Point mutations in a minibinder against LptA

The target was the lipopolysaccharide export system protein LptA from Oceanospirillaceae.

Target sequence: MKPNNTRLWLAALLSLSLSGTSLALPTDRNQPIHVSADTATIDDNTGITTYSGNVEIAQGTLKINARNVDLHRSESGVNRILATGDVKFEQQAAKDKPVTNAYGERMDYQVNRQEITITGKARVVQQKDTFTGQKIVYNLDKSLVNAFSGEGGQGRVQMVIQPKGAAQ

Starting binder sequence: DEEEEIEETLPPKYVKINGKPVPVLTRAILKNGTLTLSFSPANEDGEPVTDEEYGELEVTQSFMRERADEFLAQQ

Computed backbone of the complex, before any changes:
């Protein structure tokens, strides 16, 4: 019995099973974070670095602009980004996915949950679809937008779309 | 070009399910190839409440797209 050919096929199958698909992870969170600001203050007691003035953050395709940013670190790296003041956000999760742009007065990015909460005149734009509300929760992993009005109907939820072939 | 519009005036009083207001389409305006949808909490009859204080209204993306598709199918 000559098992070499059988071994080679089994090894190829096992290699294909083991090597392939589990490495297709989101690339943005694995990229270095670059921050530019007018000033920065590190608080070693809290693990918070506060950036002020024309703040620009980039991590792969993720870009954030704001007046002020608190960047929170844990032992495993950056776990939260709090941005305030004319906040702008942009990301493209993959080459074949649309760019997502978001705007608001405040943005709370919980990195471990891949969740961004945008408040204060919140607006998200995807493929010319616009979502507005007092608060928007965007899930980066699912590319899902949930919009919320404020109490008393403040910041009413709206969606604006460009339907294909819409009659005039 | 005349836009199509759904607008309703309702008695105030919205309902909650699991402690949350239930969203309903308030207005749909199709103008110059652009569809604008607005949402409000629903009352007991399933109609929008627009002028009453209510808690936070959550509207999911899938709900908004379903309402858009329904509106466009009726054009």
């Amino acid at each position: 019995m000559k098992p070499n050919n059988t071994r080679l096929w089994l090894a190829a199958l096992l290699s294909l099973s083991l090597s392939g698909t589990s490495l297709a992870l989101p690339t943005d969170r694995n990229q270095p974070i670059h921050v530019s600001a007018d000033t920065a203050t590190i608080d070693d007691n809290t693990g918070i670095t506060t950036y002020s003035g024309n703040v620009e953050i980039a991590q792969g395709t993720l870009k954030i602009n704001a007046r002020n940013v608190d960047l929170h670190r844990s032992e495993s790296g950056v776990n939260r980004i709090l941005a305030t003041g004319d906040v702008k956000f942009e990301q493209q999760a993959a080459k074949d996915k649309p760019v997502t742009n978001a705007y608001g007065e405040r943005m709370d990015y919980q990195v471990n949950r891949q969740e961004i909460t945008i408040t204060g005149k919140a607006r998200v734009v995807q493929q010319k679809d616009t979502f507005t509300g007092q608060k928007i929760v965007y899930n980066l992993d699912k590319s899902l937008v949930n919009a919320f009005s404020g109490e008393g109907g403040q910041g009413r939820v709206q969606m604006v779309i460009q339907p294909k072939g819409a009659a005039q | 070009d005349e836009e199509e519009e759904i607008e309703e005036t309702l008695p105030p009083k919205y309902v909650k399910i699991n402690g949350k207001p239930v969203p309903v389409l308030t207005r749909a305006i199709l103008k110059n190839g652009t569809l604008t949808l607005s949402f409000s909490p629903a009352n007991e009859d399933g109609e929008p409440v627009t002028d009453e204080e209510y808690g936070e209204l959550e509207v999911t993306q899938s709900f908004m797209r379903e309402r858009a598709d329904e509106f466009l199918a009726q054009q």

Every structure and binding outcome below came from computation, not measurement.

Round 1. The mutation D1L replaced the binder's N-terminal aspartate, which had no stable contact with the target. It was predicted to be harmless but brought no gain, and the starting design remained the current lead. L1 did not engage the target either, which probably explained the indifference.

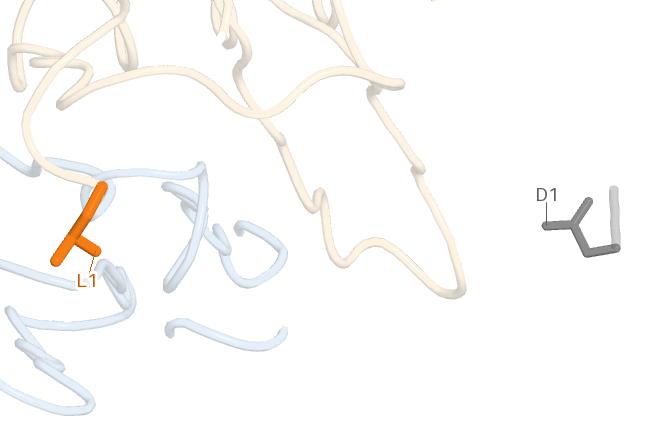
D1L, with the old binder overlaid on the new pose, the old side chain in gray and the new in orange; target residues, blue in other close-ups, are too distant to be drawn. These views use one predicted model apiece and draw its polar contacts as dashes; some don't hold up in repeat predictions, and the text doesn't count them.

Round 2. Q61L changed a residue in the binder's first helix that hydrogen-bonded to target Q126 and the V145 backbone and rested against F131 and V145. The variant underperformed the current lead in silico by a wide margin and was discarded. No reliable pose was obtained. Leucine cannot form side-chain hydrogen bonds, so the glutamine amide may have been an important anchor.

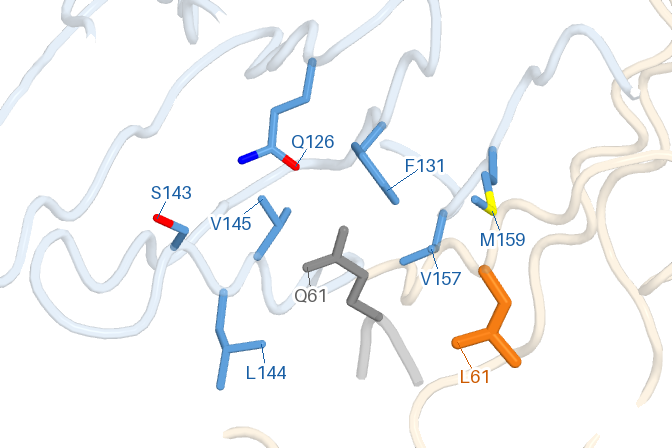
Q61L overlaid on the earlier design's pose, with target residues including Q126, F131 and V145.

Round 3. On binder strand 4, L37F enlarged a residue that met target M159 through both a backbone hydrogen bond and side-chain packing. The mutation was predicted to be helpful, and the variant became the current lead. F37 kept the backbone bond and now lay against target I161, while binder T36 gained contact with target Q158. The larger ring probably covered this hydrophobic surface better.

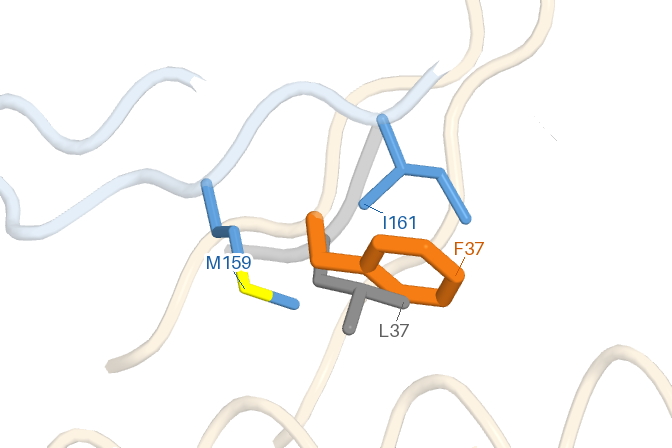
L37F with target M159 and I161.

Round 4. V59L lengthened a residue on binder strand 5 that paired with the backbone of target A147 and touched V157. This variant outperformed the current lead in silico and replaced it. L59 had the same partners, and binder T60 lost contact with target N146. Leucine may have filled the space beside V157 more snugly, although the contacts alone did not explain the gain.

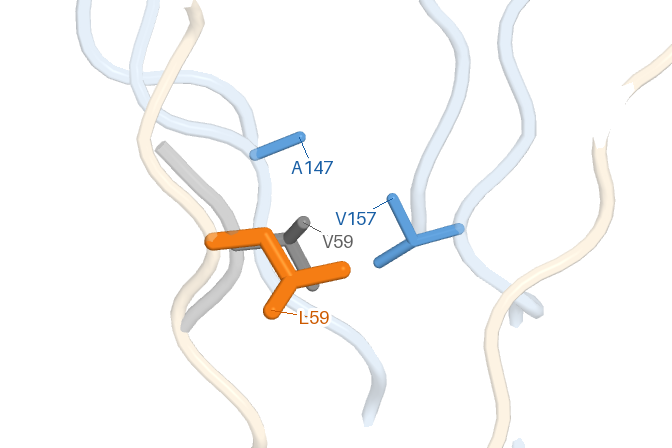
V59L with target A147 and V157.

Round 5. L57F altered another strand 5 residue, whose backbone was hydrogen-bonded to target S149. The mutation was predicted to be harmful and was not kept. The bonds to S149 persisted, and binder E58 gained packing against target N146. The ring found no partner on the target, but no lost contact accounted for the decline.

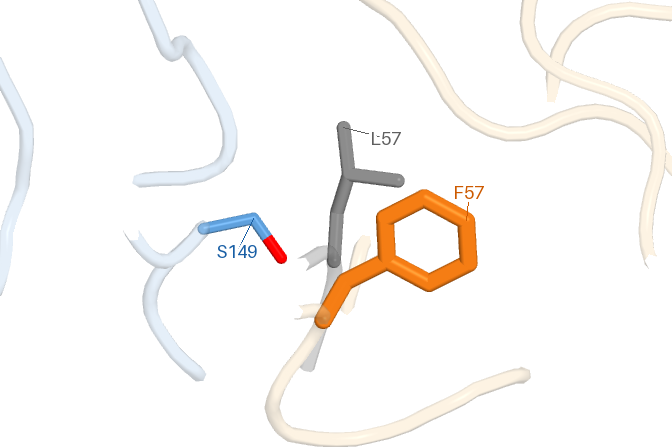
L57F with target S149.

Round 6. E58L removed a strand 5 carboxylate from a residue that hydrogen-bonded to target N146 and leaned on F148. In silico, the variant severely underperformed the current lead and was dropped. L58 touched both residues without the hydrogen bond, while binder L35 and F39 lost contact with target P163 and Q158, respectively. Hydrophobic packing apparently could not substitute for the polar group.

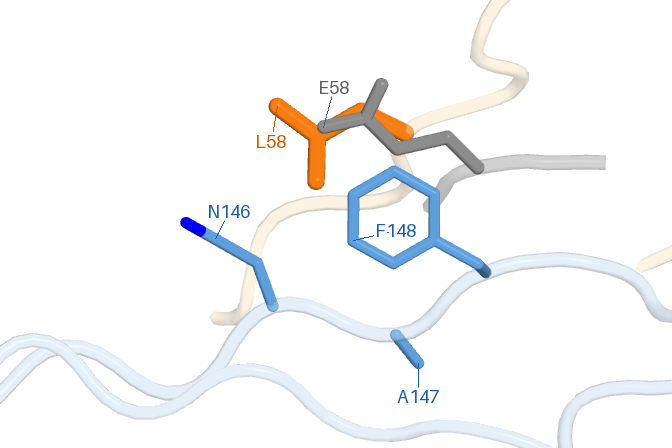
E58L with target N146, A147 and F148.

Round 7. E58D shortened the same glutamate, the partner of target N146 and F148, while preserving its charge. It was predicted to be harmful, and E58 stayed. D58 retained both interactions, and binder F39 gained contact with target M159, so the cause was not evident. Since the penalty was smaller than for leucine, both polarity and reach may have mattered.

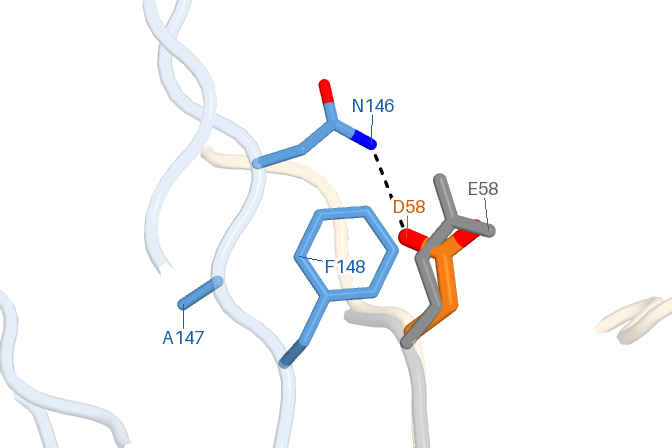
E58D with target N146, A147 and F148.

Round 8. L35F placed a ring on strand 4, where leucine paired with the backbone of target I161 and nestled against I161 and P163. The variant underperformed the current lead in silico and was set aside. F35 kept only the backbone bond, and contacts of binder F39 with target Q158 and binder M64 with target M159 also disappeared. The rigid ring probably fitted this site poorly.

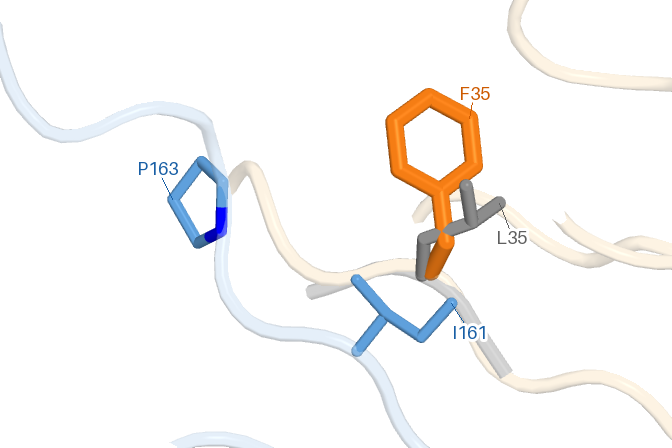
L35F with target I161 and P163.

Round 9. L57H put a polar ring at the strand 5 position whose backbone bonded to target S149. The mutation was predicted to be very harmful, leaving the current lead unchanged. H57 kept the backbone pairing and bonded to S149 through its side chain. Binder T60 regained contact with target N146, while binder F39 lost target Q158. Together with L57F, this suggested that rings suited the position poorly, even when they supplied a hydrogen bond.

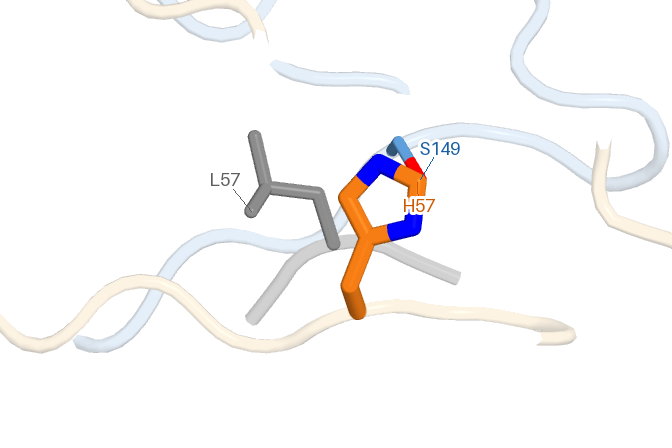
L57H with target S149.

Round 10. S38M replaced a small strand 4 residue that, in the current lead, lay against target Q158. The variant underperformed in silico, so serine was retained. M38 touched Q158 and nothing more. The contacts offered no explanation, though a long nonpolar chain may have been a poorer neighbor for the glutamine amide than a hydroxyl.

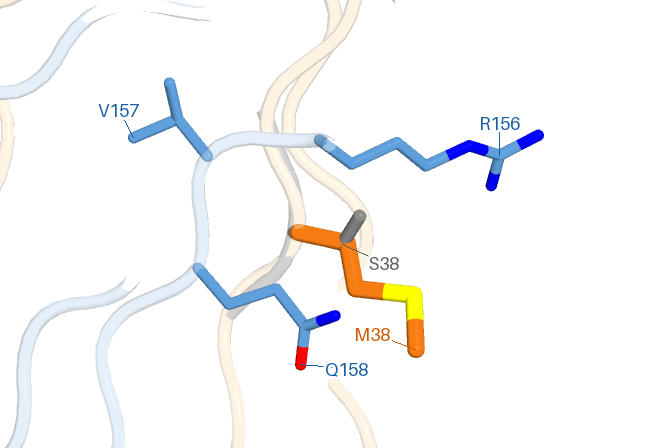
S38M with target R156, V157 and Q158.

Round 11. In the binder loop before strand 5, E56D shortened a residue that formed a salt bridge with target K135 and contacted F148. Predicted to be strongly harmful, it was not carried forward. D56 still touched F148 but lost the salt bridge, instead contacting target G150 and bonding to the backbone of S149 and G150. Binder R65 gained contact with target M159 as binder M64 lost it, and binder L35 lost target P163. The short carboxylate may have drawn the loop toward the target backbone at the expense of packing elsewhere.

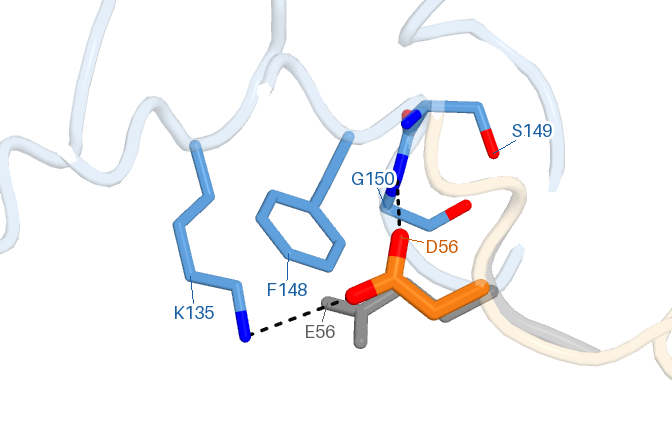
E56D with target K135, F148, S149 and G150.

Round 12. M64F changed a helix 1 residue that sat against target F131 and M159. The variant greatly underperformed the current lead in silico and was rejected. The complex could not be modelled with confidence, leaving the new contacts unknown. A flexible methionine may have fitted a space that could not accept a phenyl ring.

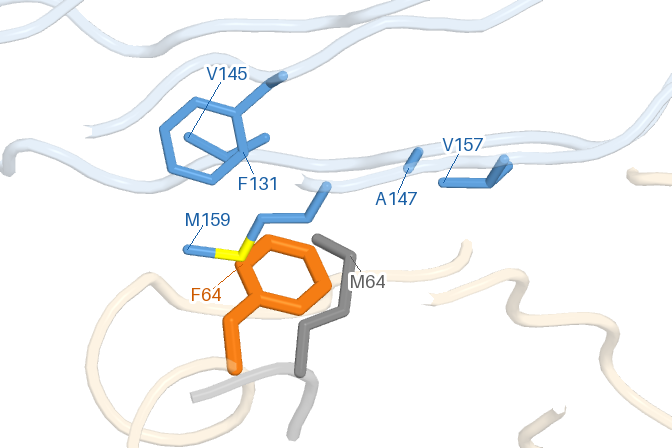
M64F with target F131, V145, A147, V157 and M159.

Round 13. L59W enlarged the strand 5 leucine from round 4, which paired with target A147 and touched V157. The mutation was predicted to be harmful, and L59 was kept. W59 preserved those interactions and added packing against A147, but binder L57 lost one of its hydrogen bonds to target S149. The series suggested a size optimum, with valine too small and tryptophan bulky enough to disturb the strand.

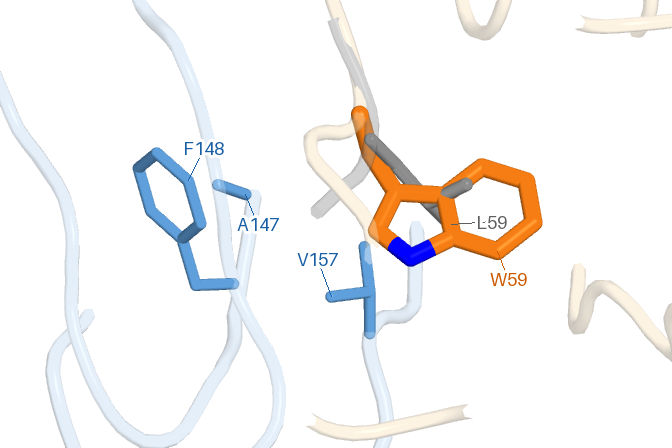
L59W with target A147, F148 and V157.

Round 14. R65Y replaced the helix 1 arginine that formed a salt bridge with target D129. The variant outperformed the current lead in silico and took its place. Y65 hydrogen-bonded to D129 and packed against target D129, F131 and M159. Target Q158 gained a hydrogen bond from binder S38 and lost contact with binder T36 and F39. Tyrosine probably suited this boundary because its hydroxyl served the aspartate while its ring covered the adjacent hydrophobic patch.

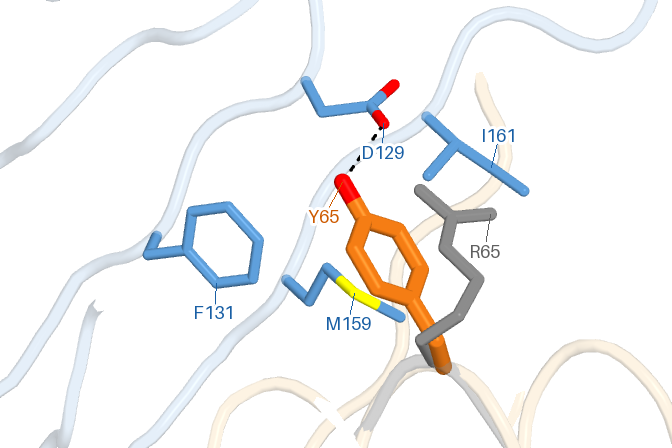
R65Y with target D129, F131, M159 and I161.

Round 15. E56H exchanged the loop glutamate that bridged to target K135 and touched F148. It was predicted to be helpful and was incorporated into the current lead. H56 gave up both partners to hydrogen-bond with and lie against target E151. Binder D51 gained a salt bridge to target R156, and binder Y54 gained packing against target S149 and G153. Removing a negative charge near E151 may have let the two loops settle together. The K135 bridge thus appeared replaceable, and its loss alone was unlikely to explain E56D.

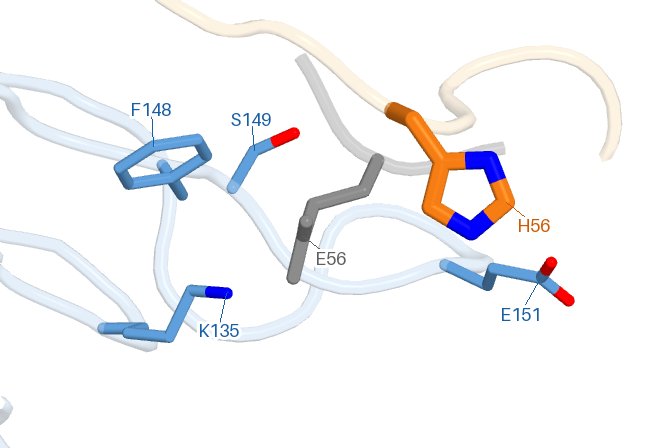
E56H with target K135, F148, S149 and E151.

Round 16. L35M substituted an unbranched chain for the strand 4 leucine that contacted target I161 and P163. The mutation was predicted to be harmless, with no clear advantage, and the current lead stood. M35 kept the backbone bond and packing with I161 but lost P163, while binder Y65 gained contact with target I161. Flexibility probably let methionine adapt where phenylalanine had not.

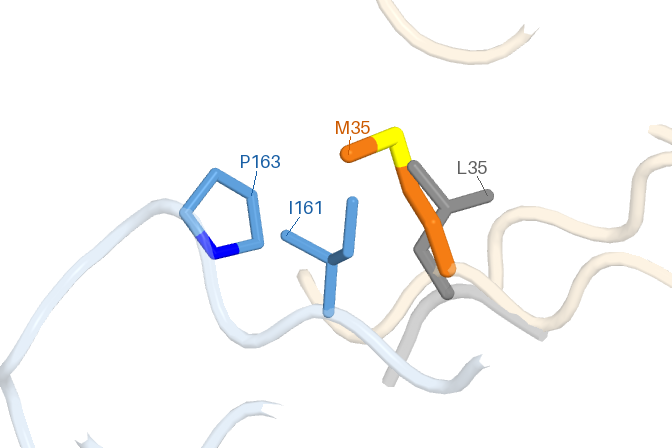
L35M with target I161 and P163.

The best design overall carried L37F, E56H, V59L and R65Y. It outperformed the starting design in silico by a large margin, and its interface was predicted with confidence.

Final binder sequence: DEEEEIEETLPPKYVKINGKPVPVLTRAILKNGTLTFSFSPANEDGEPVTDEEYGHLELTQSFMYERADEFLAQQ

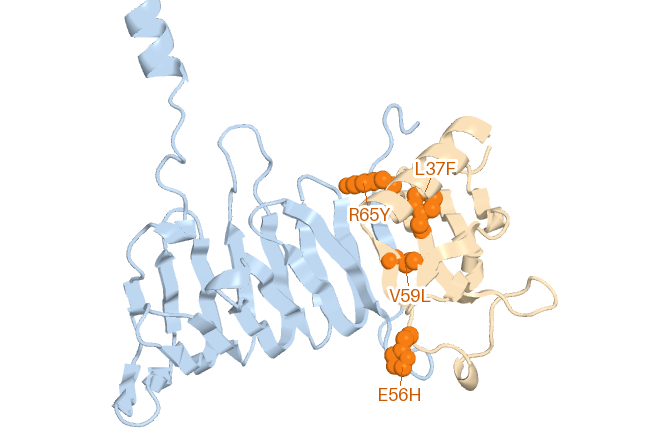
The final complex, with the target in pale blue, the binder in pale orange and the side chains changed by L37F, E56H, V59L and R65Y as orange spheres.

The predictions favored a binder that paired its backbone with two target segments: binder positions 35, 37 and 39 with target I161, M159 and V157, and binder positions 57, 59 and 61 with target S149, A147 and V145. On this framework they favored hydrophobic side chains sized to each site, namely leucine or methionine at 35, phenylalanine at 37, leucine at 57 and 59, and methionine at 64. The preferred polar binder residues were Q61 for target Q126 and the V145 backbone, Y65 for target D129 and its hydrophobic neighbors, H56 for target E151, and S38 for target Q158. Binder E58 was also preferred, although in the final model it contacted only target F148.

The predictions disfavored phenylalanine at binder positions 35 and 64, rings at 57, tryptophan at 59, the nonpolar replacements tried at 38, 58 and 61, and shortening to aspartate at 56 or 58.